The target is a CBS domain-containing protein from Spirochaetota.

Target sequence: MEKVKDILASKGTEVISVRPETGIMKALEVMAEHNIGAILVLDTSGEVAGIFSERDLARKIILKAHSCDTTLVGEIMTSKITYTDPSASIEDCMDLMTSHHFRHLPVKDNGKLVGLISIGDVVKALIERQGRIISQQAFEIGQNERKHTGAI

Starting minibinder: SPLLTGSQIRRNFLRRFRYLLRKAKRAAARGESLATRARINAQMKAALRRYRRQTARAKALGIPD

None of these binders has been made or tested; all structures and binding effects are predictions.

The first mutant combines F17R and L34E, and computed binding goes down sharply. In the starting binder, Phe17 on helix 1 rests against the target's Met94, Val123, Leu126 and Ile127, while Leu34 on helix 2 meets target Gln137, Ala138 and Ile141. The mutant cannot be placed reliably on the target. Charges probably suit these largely nonpolar patches poorly, though the two effects cannot be separated.

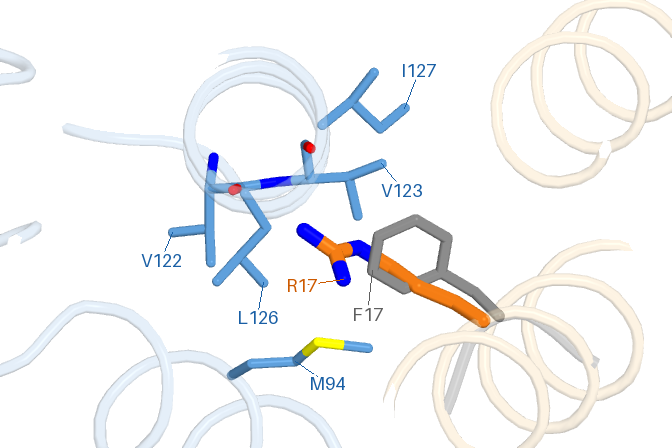
F17R laid onto the starting pose, with the old side chain gray, the new one orange, and target Met94, Val122, Val123, Leu126 and Ile127 blue. Only one of the repeated predictions is pictured each time, with dashes for its possible hydrogen bonds; only those that persist from model to model count as bonds in the text.

With R37Q, the binder is predicted to bind far more tightly than the start. On helix 2, Gln37 lies against target Ile134 and hydrogen-bonds to target Gln137, just as arginine does, so the contacts do not explain the gain. A shorter, neutral side chain may make the same interactions at less cost. This mutant becomes the current lead.

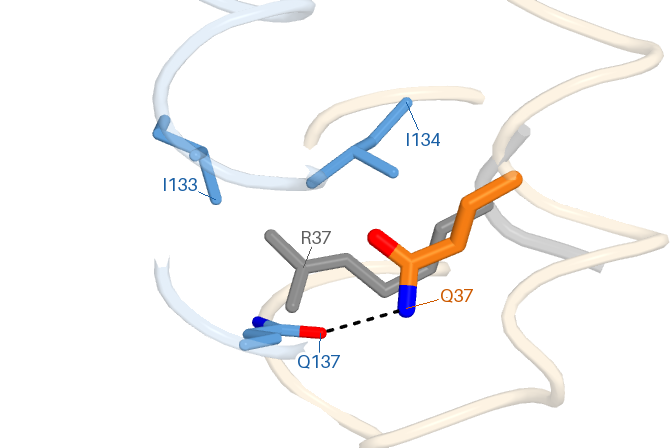
R37Q beside target Ile133, Ile134 and Gln137.

Adding N41H and L48F is expected to enhance affinity. Where the binder's Asn41 meets only target Ile134, His41 also lies against Ile127, Gln130 and Gly131, and hydrogen-bonds to the backbone of Ile127 and Gly131. Further along helix 2, Phe48 keeps leucine's contacts with target Val123 and Ile127 and trades Lys124 for Gly120. Target Gln130 also exchanges the binder's Leu21 for Ala24. Both rings may fill space left by glycines in the target helix, but neither can be credited alone. Both mutations join R37Q in the current lead.

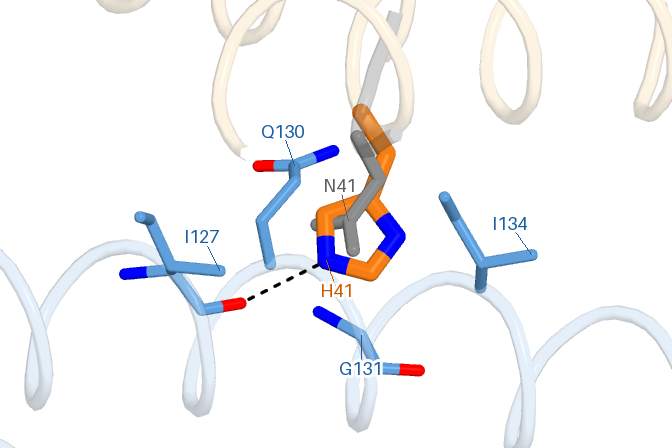
N41H among target Ile127, Gln130, Gly131 and Ile134.

The L34D and F48A mutant is predicted to bind more weakly than the current lead. Binder Asp34 gives up leucine's hold on target Gln137, Ala138 and Ile141, and binder Ala48 only grazes target Val123 and Ile127. The hydrogen bond from binder Ser7 to target Arg103 also disappears. Lost nonpolar contact along helix 2 is a likely cause, and neither mutation is kept.

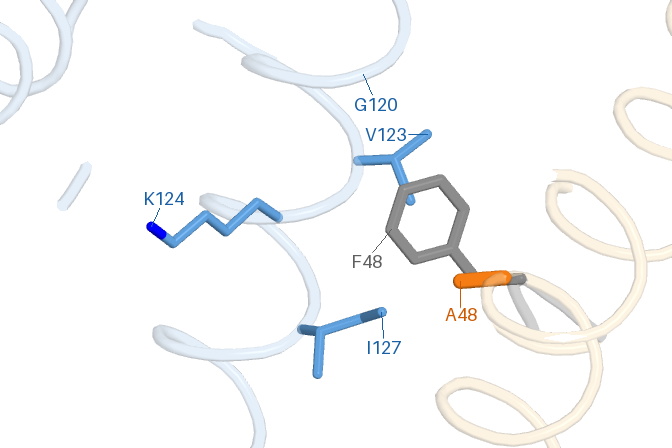
F48A with target Gly120, Val123, Lys124 and Ile127.

Q37D makes computed binding go down. The binder adopts a different pose, in which Asp37 has no lasting contact to replace those of glutamine with target Ile134 and Gln137. Aspartate is shorter and negatively charged, and its side chain cannot donate a hydrogen bond, any of which could matter here. The current lead keeps Gln37.

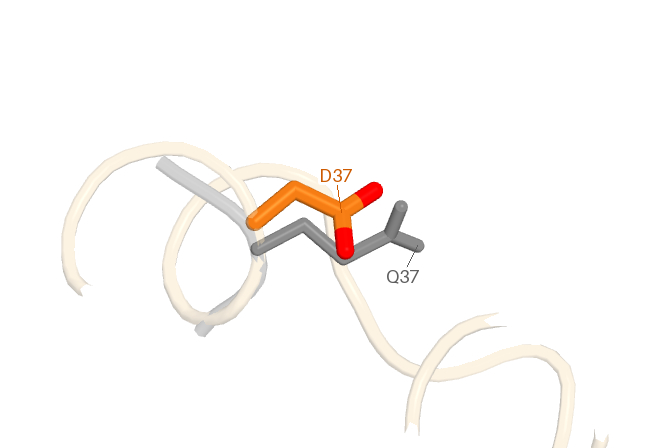
Q37D, with the earlier binder laid onto the mutant's pose.

Together, R18N and D65H leave predicted affinity about the same. In the current lead, Arg18 on helix 1 leans on target Met94 and forms a salt bridge with Asp95, while the binder's terminal Asp65 pairs with target Arg103. Their replacements only brush the target, Asn18 at Met94 and Thr98, and His65 at Glu54. Binder Ser7 also loses its hydrogen bond. These polar links appear to add little, perhaps because water competes for them, and the current lead stays.

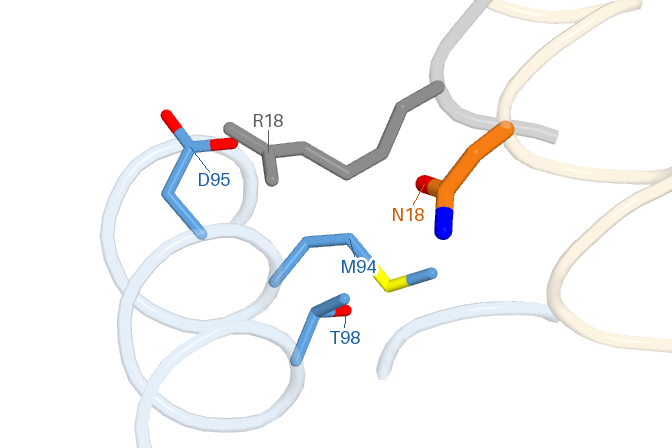
R18N near target Met94, Asp95 and Thr98.

For A38S, computed binding is essentially unchanged. Alanine and serine alike make only glancing contact with target Ile134 from this helix 2 position, so the added hydroxyl seems to have little to act on. The mutation is not carried forward.

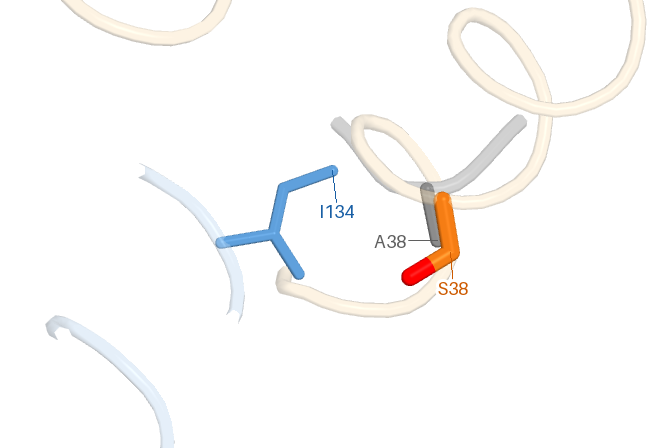
A38S next to target Ile134.

The pair L21F and A24L is expected to reduce affinity greatly. On helix 1, Phe21 retains leucine's contacts with target Glu91 and Leu126 and adds Met94 and Gln130, while binder Leu24 touches Gln130 as alanine does. The losses are on helix 2, where Gln37 no longer hydrogen-bonds to target Gln137 and Met44 leaves target Ile127 and Gln130. Extra bulk on one helix may push the other out of place. The current lead retains Leu21 and Ala24.

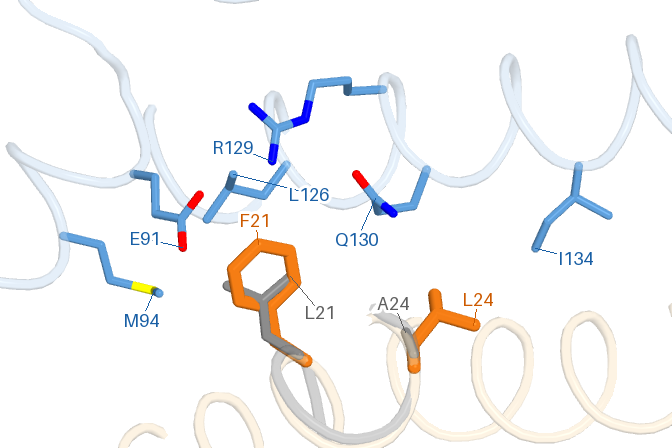
L21F and A24L with target Glu91, Met94, Leu126, Arg129, Gln130 and Ile134.

The F17V mutant is predicted to bind much more weakly. Of the target patch formed by Met94, Val123, Leu126 and Ile127, valine reaches only Val123. Elsewhere, the binder's Ala24, Lys25 and Gln37 lose their respective links to target Gln130, Glu91 and Gln137, and new contacts from binder Phe48 and Asp65 do not compensate. A small, branched side chain probably leaves the patch underfilled and unsettles the wider interface. Phe17 stays.

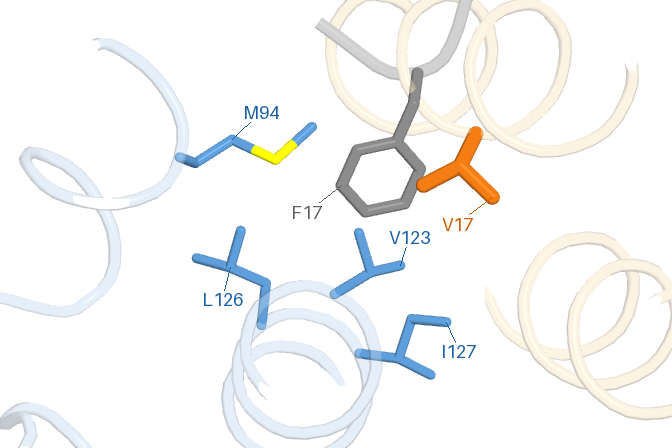
F17V facing target Met94, Val123, Leu126 and Ile127.

When R18V is paired with Q37F, computed binding goes down steeply. No trustworthy pose emerges, so the new contacts are unknown. The mutations remove the binder groups that form the salt bridge to target Asp95 and the hydrogen bond to target Gln137. Earlier mutants make position 37 the likelier culprit, although valine, which favors helices less than arginine, could contribute. Neither is adopted.

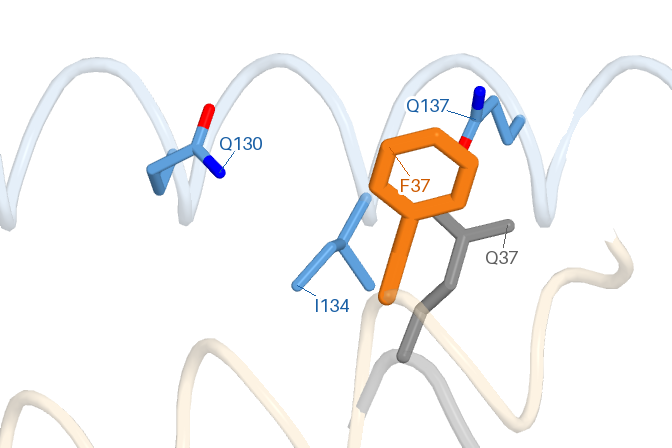
Q37F with target Gln130, Ile134 and Gln137.

Combining L14I with F48I is expected to reduce affinity. On helix 1, Ile14 keeps leucine's contact with target Ile119 and adds Thr98. Binder Ile48 still meets target Val123 and Ile127 but, unlike phenylalanine, misses Gly120. The cost could come from losing the ring or from placing beta-branched residues in the helices, and the current lead is unchanged.

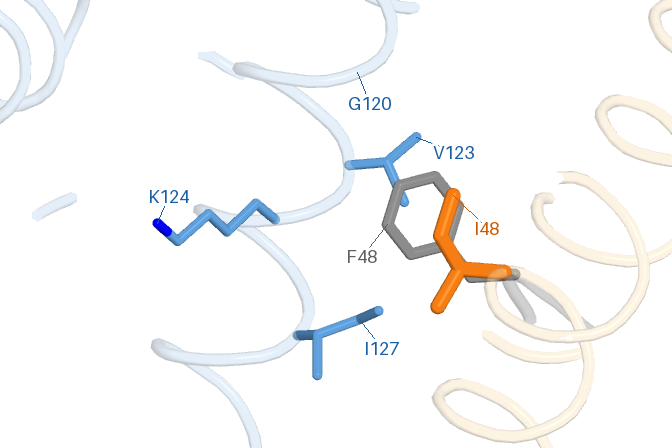
F48I beside target Gly120, Val123, Lys124 and Ile127.

With F48Y, the binder is predicted to bind about as tightly as the current lead. Tyrosine stays on target Val123 and Ile127 and touches Lys124 in place of Gly120. Either aromatic ring appears to serve on this surface, and Phe48 is retained.

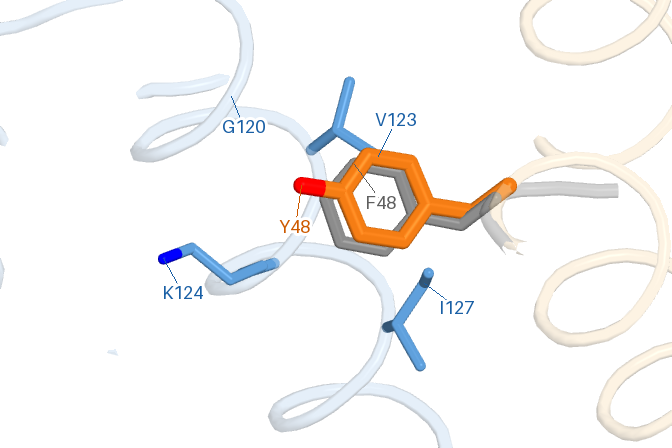
F48Y beside target Gly120, Val123, Lys124 and Ile127.

F17L sends computed binding down by a large margin. Leucine still reaches target Met94, Val123 and Ile127, but not Leu126. The binder's Leu21 also parts from Leu126, its Lys25 from target Glu91, and its Lys45 from target Ile127. Hydrophobicity alone seems insufficient here, which suggests that the size and flat shape of phenylalanine matter. The mutation is set aside.

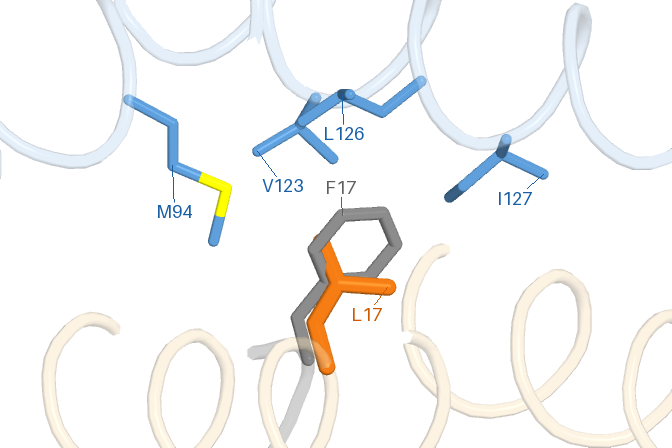
F17L facing target Met94, Val123, Leu126 and Ile127.

Y51I has no appreciable effect on predicted affinity. Tyr51 on helix 2 only skims target Ile119, and isoleucine makes no consistent contact, as would be expected at the edge of an interface. Binder Lys25 and Phe48 gain packing against target Glu91 and Lys124, respectively, without evident benefit. The current lead stands.

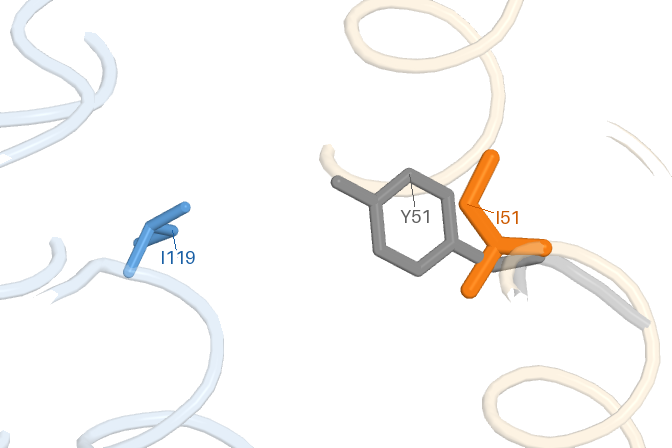
Y51I near target Ile119.

In the R10K and L14M mutant, computed binding holds roughly level. Arg10 on helix 1 lies against target Arg103, close to its positive charge and that of Arg55. Lys10 still touches Arg103, and adds contact with target Ile119 and hydrogen bonds to the backbone of Met97 and His100. At binder position 14, methionine meets target Met94 and Thr98 instead of Ile119. Binder Gly6 and Asp65 pick up contacts too, yet the additions bring no clear predicted advantage, and neither mutation is kept.

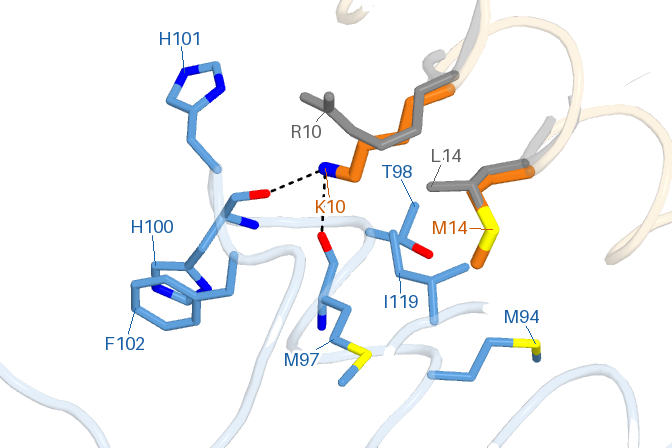
R10K and L14M with target Met94, Met97, Thr98, His100, His101, Phe102 and Ile119.

A mutant carrying S7L and F17A is predicted to bind far more weakly. Its position on the target is uncertain. Leucine cannot make the side-chain hydrogen bond from binder Ser7 to target Arg103, and alanine lacks the ring that covers target Met94, Val123, Leu126 and Ile127. Given the single mutations at position 17, F17A is probably the main cause, though this pair does not isolate it. Neither is carried forward.

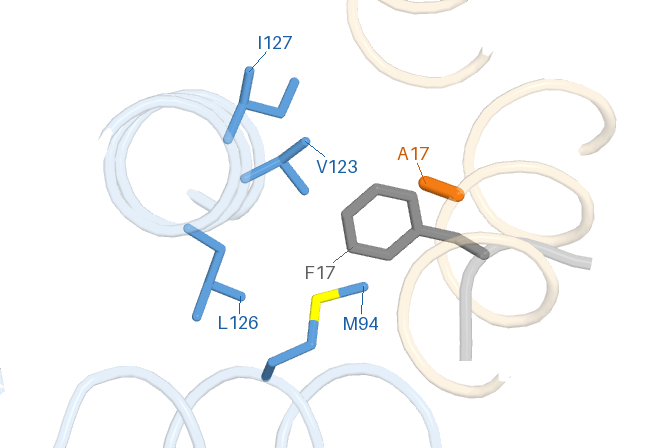
F17A facing target Met94, Val123, Leu126 and Ile127.

The best design overall carries R37Q, N41H and L48F. It has a confidently modelled interface and is predicted to bind far more tightly than the start.

Final sequence: SPLLTGSQIRRNFLRRFRYLLRKAKRAAARGESLATQARIHAQMKAAFRRYRRQTARAKALGIPD

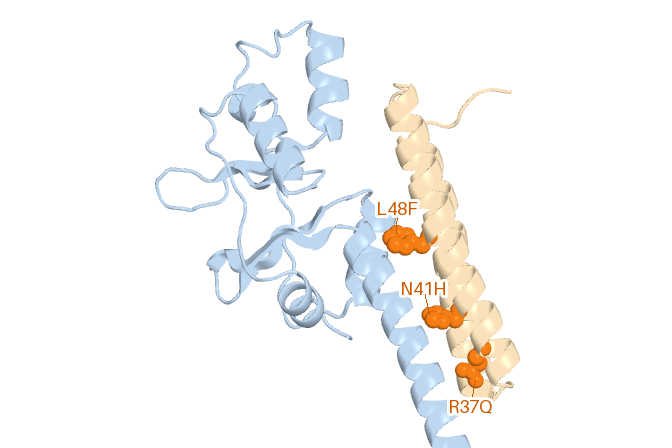
The final complex, with the target pale blue, the binder pale orange and the side chains changed by R37Q, N41H and L48F as orange spheres.

Against this target, the predictions favor a binder that covers the nonpolar patch of Met94, Val123, Leu126 and Ile127 and follows the target helix out to Ile141. The clearest preferences are at binder positions 17 and 37. Position 17 calls for phenylalanine, with leucine and valine falling far short. Position 37 does best with neutral glutamine against target Ile134 and Gln137, ahead of both arginine and aspartate.

Mostly on the evidence of paired mutations, the predictions also favor binder His41 near target Gly131, an aromatic ring (phenylalanine or tyrosine) at binder position 48 over target Val123 and Ile127, and binder Leu34 against target Ala138 and Ile141. They argue against shrinking the binder's residue 17, placing a charge at 37 or an acid at 34, and enlarging 21 and 24 together. Binder positions 10, 38, 51 and 65 tolerate the changes tried, as do 14 with methionine and 18 with asparagine. Extra contacts around the rim do not by themselves raise computed binding, so the fit along the central target helix deserves attention first.